# A nanobody against holo-[acyl-carrier-protein] synthase, side chain by side chain

The starting design was a 121-residue nanobody that rested all three of its binding loops, CDR1, CDR2 and CDR3, against holo-[acyl-carrier-protein] synthase from Lactobacillaceae. All structures and binding effects here were computed, not measured.

Target sequence: MIKGLGVDIAEIDRVRKIYGKHPKFVDKILNPDEIEVFDSLNTEKQKMTYLTGRFSSKESFTKAMGTGLGKIGFHDLSILNHPSGQPYIKTDIFDGNIQISISDTDELVITEVIIEEE

Starting nanobody: QVQLVESGGGMVQPGGSLRLSCAASGFNIFNHEMSWVRRAPGKGPEWVSYIIATVDITDYADSVKGRFTISRDNAKNTLYLQMNSLKPEDTALYYCARGLSLLLRGAYDIWGQGTQVTVSS

Predicted starting complex, target first:
């Protein structure tokens, strides 16, 4: 049973500007396991797309939960990838099924999260 | 019944200071990007500053950087703009605006009515 749906779209350039002025933005958004991936990326463009996608995914999750970011913190969940490249959400705050999809262009990231009760 | 109400504008001499307030009702400003936007006579809107409270990040237009400070008081659900070292070119109607809660959308869905700031000798 679908319990919620969240969608978000974000501009990579806006995140790039924030990160350029406030490098600690990464620490505010990402958990250590996500930072490990971020640090491993080879290009600035890959890093900014990753960071934008994680911010946007966390927004989409909180929209699906119906709570907004004030109640669910950025560090309450991590968005990681299976070996296939498929994203998934690792979190202890929801026990049901969580589906996530992330698409990007050179300029934008779009994310969608669906939460389901078993 | 979402509403933004600005106050604190007035007439001031060059080099003076003003503090603008924006009282929000019907929503929690902590959960949204909040901005100040100004409109000078005969000109289009100019973005001044934003705050993203959940990550404690602020930014400013180059024309006001170092002179203006955006802040908020969550308990009062109020946004502020401290304006120092005011110049005649800062004369404008100042609006607070609520951004959509998405980084992509520098667009604003709720605006106040504005408060006038006039800087003249």
């Amino acid at each position: 049973m679908i319990k919620g749906l969240g969608v978000d779209i974000a501009e990579i350039d806006r995140v790039r500007k924030i990160y350029g002025k406030h490098p600690k933005f990464v620490d505010k958004i990402l958990n250590p396991d996500e930072i490990e991936v971020f640090d491993s990326l080879n290009t600035e463009k890959q890093k900014m797309t990753y960071l934008t996608g994680r911010f946007s995914s966390k927004e989409s999750f909180t929209k699906a939960m119906g709570t907004g970011l004030g109640k669910i913190g950025f560090h309450d969940l991590s968005i990681l990838n299976h070996p296939s490249g498929q994203p998934y959400i690792k979190t202890d705050i929801f026990d049901g099924n969580i589906q996530i999809s992330i698409s990007d262009t050179d300029e934008l990231v779009i994310t969608e999260v669906i939460i389901e009760e078993e | 019944q979402v509403q933004l109400v600005e106050s604190g504008g007035g007439m001031v001499q060059p080099g003076g200071s003003l503090r603008l307030s924006c009282a929000a009702s019907g929503f929690n400003i902590f959960n949204h990007e909040m901005s100040w936007v100004r409109r000078a006579p005969g000109k289009g809107p100019e973005w001044v500053s934003y705050i993203i409270a959940t990550v404690d990040i602020t930014d400013y237009a180059d024309s006001v950087k170092g002179r203006f400070t955006i802040s908020r008081d969550n308990a009062k659900n109020t946004l502020y703009l401290q304006m120092n070292s005011l110049k005649p070119e800062d004369t404008a109607l100042y609006y607070c605006a609520r951004g959509l809660s998405l980084l992509l959308r520098g667009a604003y869905d709720i605006w106040g009515q504005g408060t006038q700031v006039t800087v003249s000798s």

Residues are numbered sequentially along each chain, without an antibody numbering scheme.

CDR1 lay against a target loop, where binder F30 touched G70 and binder N31 hydrogen-bonded to that glycine's backbone. Binder E33 formed a salt bridge with R14 on a target helix, and binder Y50 leaned on the same arginine.

In CDR2, V55 nestled against target F25, K28 and F74, while binder I57 covered target I18, H22 and F25. Binder D59 paired with target K21, which also had the like charge of framework K65 nearby. From CDR3, L103 reached target A10, V15 and F55, and L104 lay along a target strand at I9 and E11.

Each variant was built from the running best and compared with it.

## CDR3 along the target strand

What S101H did, basically, was leave predicted binding about where it was. The serine had only grazed target E59, whereas the histidine made a hydrogen bond to target D8. Meanwhile, binder L104 came away from target I9 and E11, and binder I57 from target I18. The gain and the losses may have cancelled out, and the starting design remained the running best.

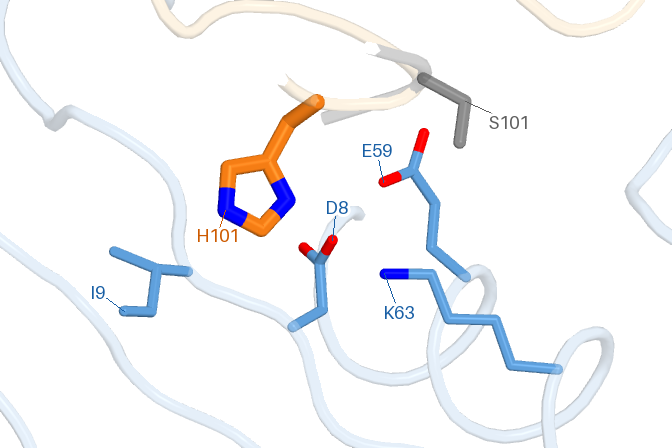
S101H beside target D8, I9, E59 and K63, with the old side chain in gray, the new one in orange and target residues in blue. Each close-up shows one of several predicted models, with close polar atoms joined by dashes; the discussion ignores those that don't recur across predictions.

The R105P variant, modelled in complex with the target, was seemingly a stronger binder. The arginine had hovered at the edge of target R14, another positive side chain. Proline settled against both E11 and R14 of the target, and binder L103 also reached R14, although L104 lost its contact with E11. Removing a like charge may have helped, as may the way proline stiffens a loop. R105P was carried forward.

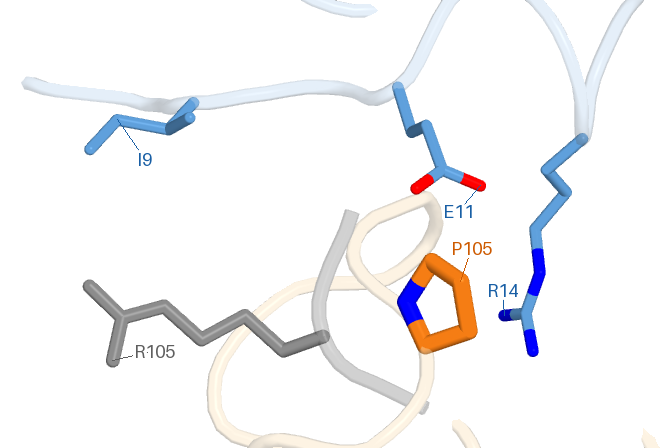
R105P with target I9, E11 and R14.

## Around the target's R14 and K21

The modelled interface after N31S+E33A+T54V was plausibly far less stable. Alanine could not keep the salt bridge to target R14, and binder Y50 slipped off that arginine too. S31 gave up the hydrogen bond to target G70 and only brushed L69, while V54 touched target F74 as threonine had. Binder I57 and S101 also lost contacts, though V55 and L102 gained some. The missing salt bridge was a natural suspect, but this variant could not separate the substitutions, and it was dropped.

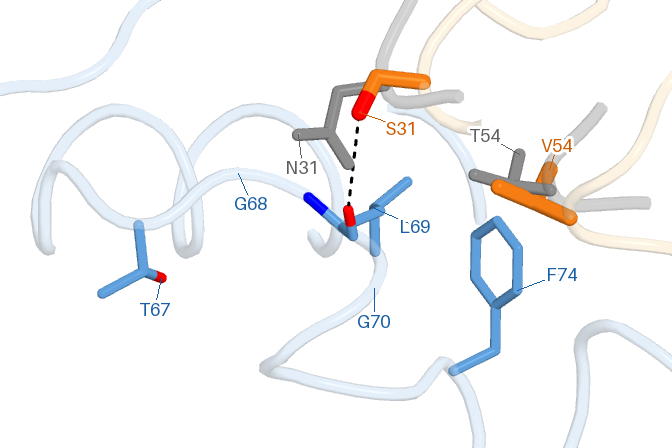
The N31S and T54V substitutions with target T67, G68, L69, G70 and F74.

Against the running best, Y50A was predicted to bind far worse. The tyrosine had lain against target R14, which alanine could scarcely reach. Binder L102 lost its backbone hydrogen bond to R14, and L103 lost its contact there as well. An aromatic ring is a good partner for arginine's flat, charged tip, so Y50 may have held R14 where CDR3 could use it. The tyrosine stayed.

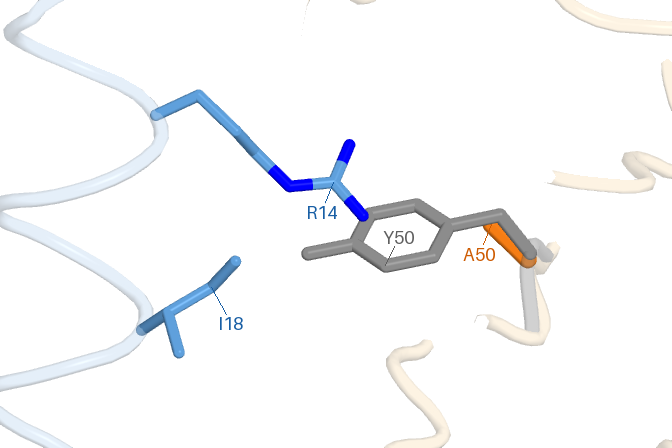
Y50A with target R14 and I18.

What E33L did was cut predicted binding sharply. The glutamate had formed a salt bridge with target R14, and with leucine there the nanobody could not be placed reliably on the target. That left no new contacts to inspect, but the result agreed with the variant containing E33A in suggesting that R14 needed an acidic partner. E33 was retained.

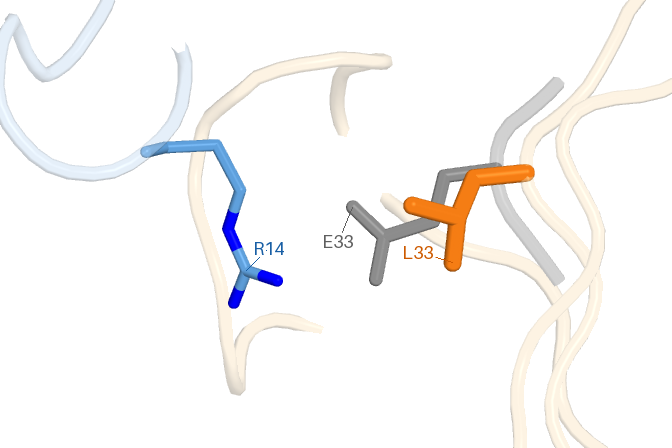
E33L with target R14.

In the modelled complex, the D59Y variant seemed a much weaker binder. The aspartate had paired with target K21, and the tyrosine version found no dependable binding position. Losing the charge could have been responsible, as could the need to fit a bulky ring in its place. The running best kept D59.

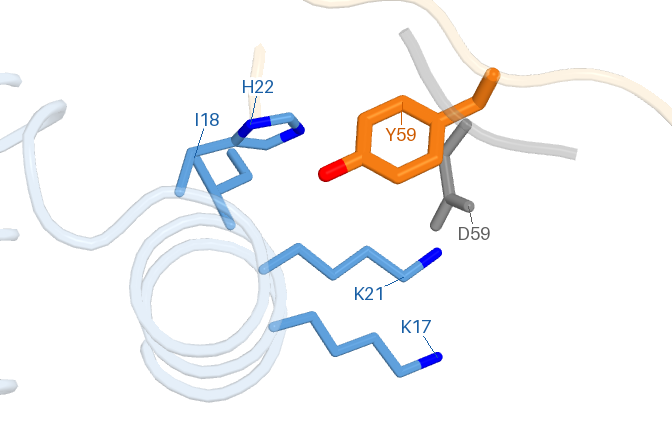
D59Y with target K17, I18, K21 and H22.

## CDR3 and CDR1, from the target's D8 to G70

The predicted interface after S101N was plausibly less stable. In the running best, which now carried P105, S101 hydrogen-bonded to target D8 and the backbone of I9. Asparagine bonded to target K63 instead, and binder L102 lost its backbone hydrogen bond to target R14. New contacts from binder N31 and T54 to target L69 apparently did not compensate. Both serine and the tolerated histidine could engage D8, which hinted that this link mattered. Serine stayed.

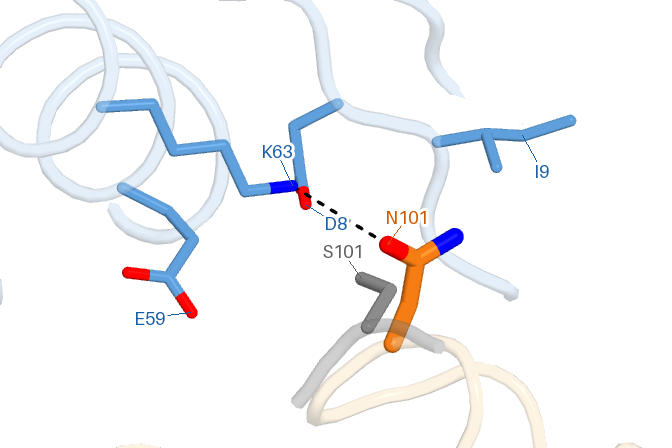
S101N with target D8, I9, E59 and K63.

Compared with the running best, F30Y came out about equal in computed binding. Either ring rested on target G70, where the lack of a side chain leaves the backbone accessible. Binder N31 lost its hydrogen bond to G70, while binder T54 gained contact with target L69. The extra hydroxyl brought no clear benefit and was not adopted.

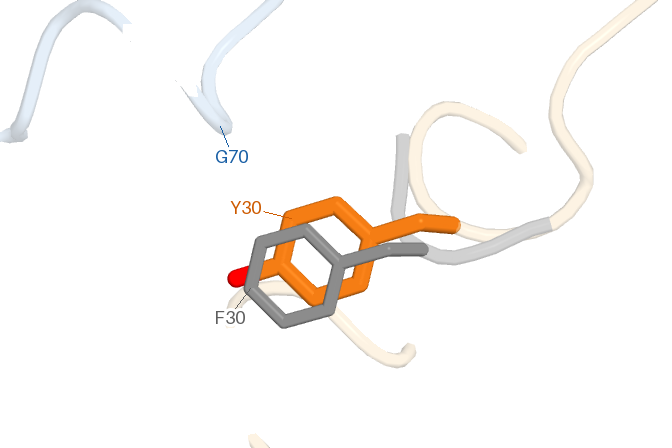
F30Y with target G70.

What N31V+E33D+L102K did, in short, was greatly reduce predicted binding. No trustworthy arrangement of the complex emerged, so only the old contacts offered clues. Valine lacks the amide that had bonded to target G70, and aspartate has less reach than the glutamate that had met target R14. Lysine put a charge where leucine had lain against target F55 and E59. Any of these could have hurt, and none was kept.

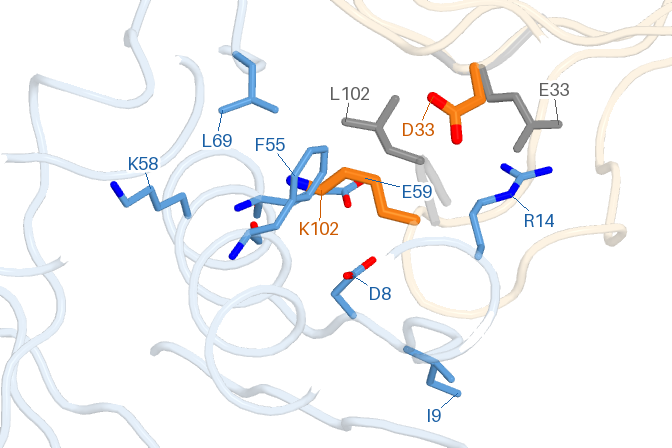
L102K and E33D, laid onto the earlier design's pose, with target residues including R14, F55, E59 and L69.

## CDR2 across the target's helices

Modelled with the target, the I57S variant was seemingly no different as a binder. Serine kept contact with target I18 but not H22, and the surroundings adjusted. Binder D56 formed a salt bridge with target K28, T58 made a backbone hydrogen bond with target K21, and binder K65 no longer crowded that lysine. Binder V55 gained target F55 but lost its hydrogen bond to K28, and F30 left target G70. These trades appeared to balance, and isoleucine stayed.

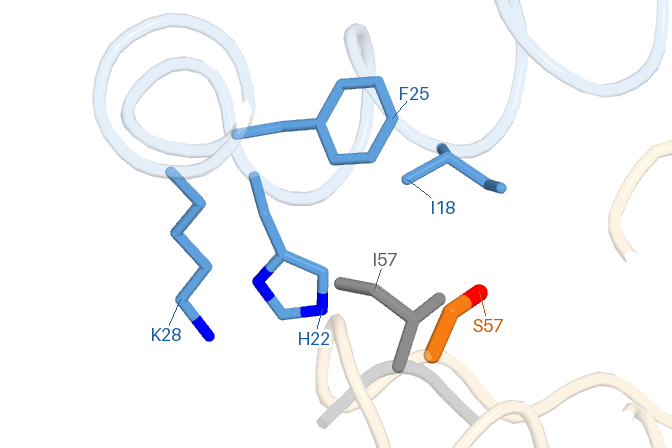
I57S with target I18, H22, F25 and K28.

Next to the running best, I52L+I57M+L104V was predicted to be far worse. Binder I52 had only skimmed target R14 and I18, I57 had covered I18 and H22, and L104 had rested on I9. The variant could not be positioned with any certainty, so its contacts offered no explanation. It was discarded, a reminder that swaps among hydrophobic residues need not be harmless in combination.

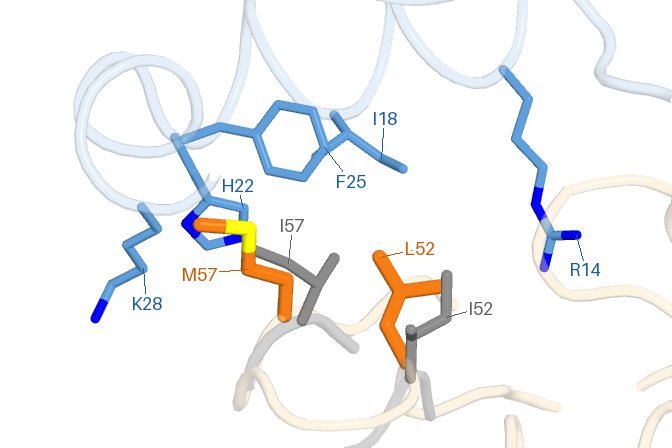
I57M and I52L with target R14, I18, H22, F25 and K28.

## The target's F55, L69 and F74 and their surroundings

What L102M did, basically, was boost predicted binding. Methionine preserved the backbone hydrogen bonds to target R14 and E59 and the packing against F55 and E59, and it also reached target L69. Its longer, unbranched chain probably allowed it to collect that hydrophobic contact without disturbing the others. L102M joined R105P in the running best.

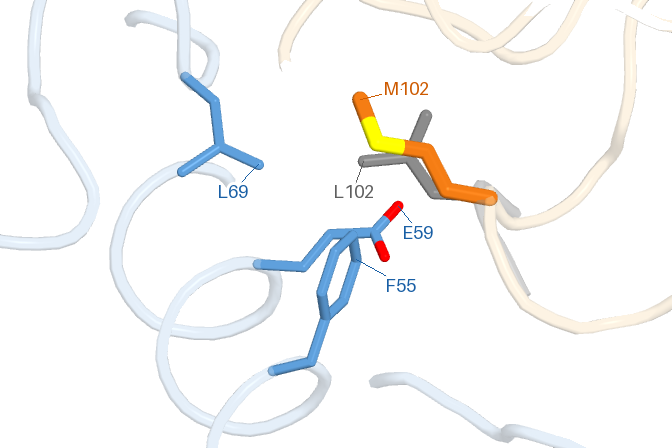
L102M with target F55, E59 and L69.

The N31G+I52K+L100K variant looked a far weaker binder when modelled. Glycine removed the side chain that had bonded to target G70. The lysines replaced residues that had lightly touched the target, I52 near R14 and I18, and L100 near K63. Repulsion between positive charges was a reasonable guess, but there was no reliable complex in which to check it. The running best was unchanged.

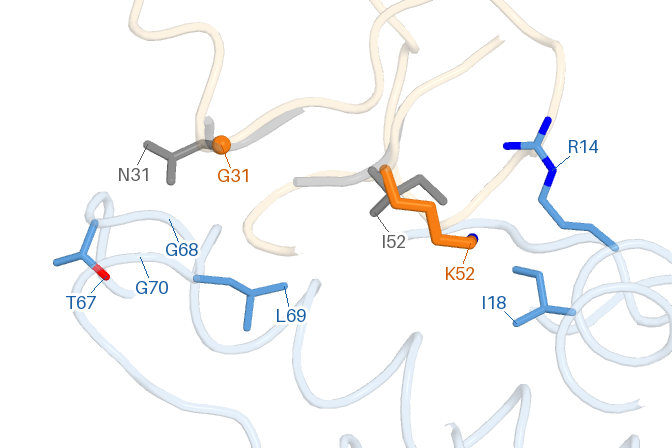
N31G and I52K, laid onto the earlier design's pose, with target R14, I18 and the loop from T67 to G70.

The computed interface after T54V was plausibly more stable. In the running best, threonine made only glancing contact with target L69 and F74, whereas valine packed against both. The two side chains are nearly the same shape, but valine has a methyl in place of the hydroxyl, which likely suited these nonpolar neighbours. T54V was carried forward, although it had earlier been part of the much poorer N31S+E33A+T54V.

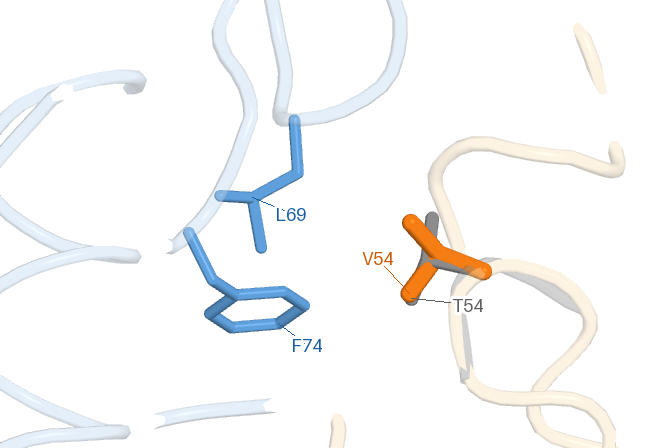
T54V with target L69 and F74.

Set against the running best, V55M+L100Q+P105D was far worse in predicted binding. M55 added packing on target K28 and F55 but lost the backbone hydrogen bond to K28, and Q100 remained at the fringe of target K63. D105 gained a salt bridge to target R14 and a backbone hydrogen bond to E11, yet placed its negative charge beside that glutamate. Binder S101 lost its bond to target I9 and found K63, and L103 left target V15. Repulsion or a displaced CDR3 may have outweighed the new contacts, and the variant was set aside.

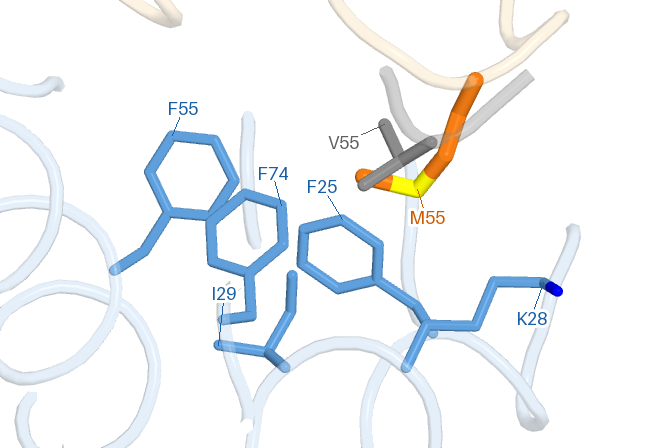
V55M with target F25, K28, I29, F55 and F74.

## The target's T67 to G70 loop and the CDR3 contacts

The effect of N28T+N31S+A107V was to improve predicted binding. N31 had touched target G68 and bonded to the backbone of G70, while the shorter serine bonded to the backbone of L69. Binder positions 28 and 107 had no persistent target contact before or after. Serine made the visible difference, but indirect effects from the other two could not be excluded. All three were carried forward.

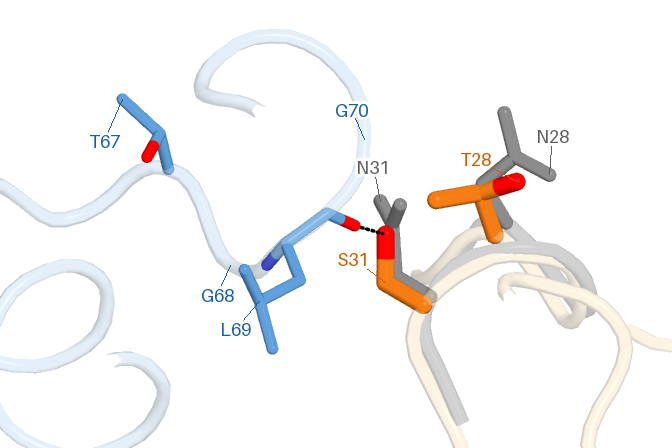
N31S and N28T with target T67, G68, L69 and G70.

The I57Y+M102E+P105W variant, modelled on the target, was seemingly much weaker. E102 still touched target F55, but lost L69 and brought a negative charge close to target E59. W105 traded proline's packing on target E11 and R14 for a backbone hydrogen bond to E11, and Y57 added contact with target K21. Despite some gains elsewhere, binder F30, S31 and V54 all let go of the target loop at L69 and G70. The charge at 102 was a likely contributor, though not an isolated one, and nothing was kept.

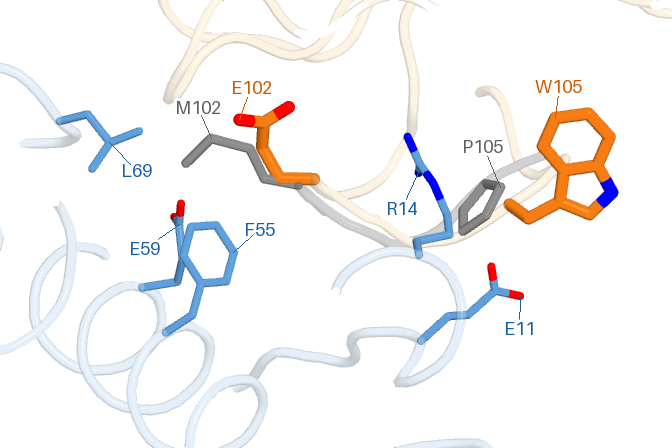
M102E and P105W with target E11, R14, F55, E59 and L69.

The modelled interface after T28N+S31N+M102L, which restored three starting residues, was plausibly less stable. N31 only skirted the target loop where serine had bonded to L69. L102 also lost L69, although it regained a backbone hydrogen bond to target R14 and binder L103 picked up target A10. The result fitted the idea that contact with L69 was valuable, and the reversions were not adopted.

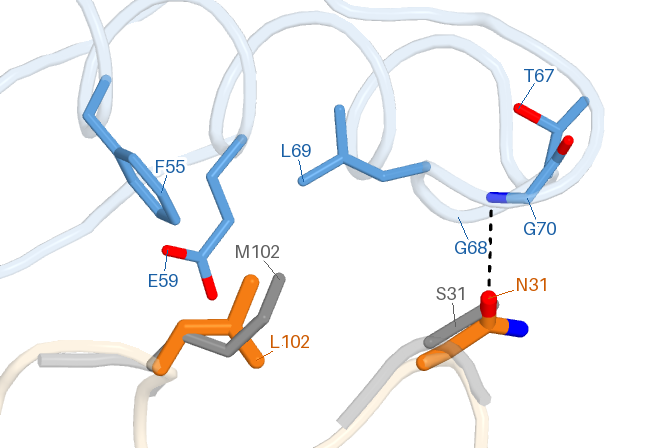
M102L and S31N with target F55, E59 and the loop from T67 to G70.

## The whole interface

The best design overall carried N28T+N31S+T54V+L102M+R105P+A107V. It was predicted to bind far better than the start, and its interface was modelled with confidence.

Final sequence: QVQLVESGGGMVQPGGSLRLSCAASGFTIFSHEMSWVRRAPGKGPEWVSYIIAVVDITDYADSVKGRFTISRDNAKNTLYLQMNSLKPEDTALYYCARGLSMLLPGVYDIWGQGTQVTVSS

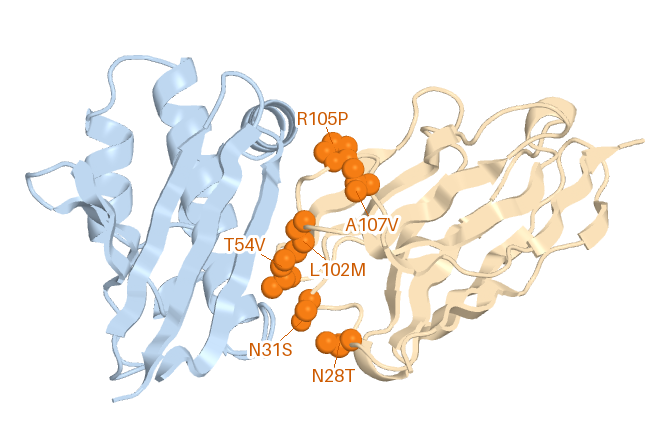
The whole final complex, with the target in pale blue, the binder in pale orange and side chains that differ from the start as orange spheres.

The predictions favored a binder that surrounded target R14, with glutamate at binder position 33, tyrosine at 50 and proline at 105. They also favored aspartate at 59, which ended up paired with target K17 and K21. The single substitutions at E33, Y50 and D59 each carried a large predicted cost.

Target L69 and its nonpolar neighbours were best served by methionine at binder position 102 and valine at 54, each supported by a single substitution. Serine at 31 bonded to the L69 backbone, though it was only tested in combination. Along the target strand, the preferred design kept S101 bonded to D8, with hydrophobic L103 and L104 close by. Binder positions 30 and 57 tolerated tyrosine and serine, respectively.

The changes to avoid, by these predictions, were removing the acids at 33 and 59, stripping the ring from 50 and drawing residue 101 away from target D8. With less certainty, since the evidence came from combined substitutions, they also argued against acids beside target E11 or E59 and lysines near target R14 or K63.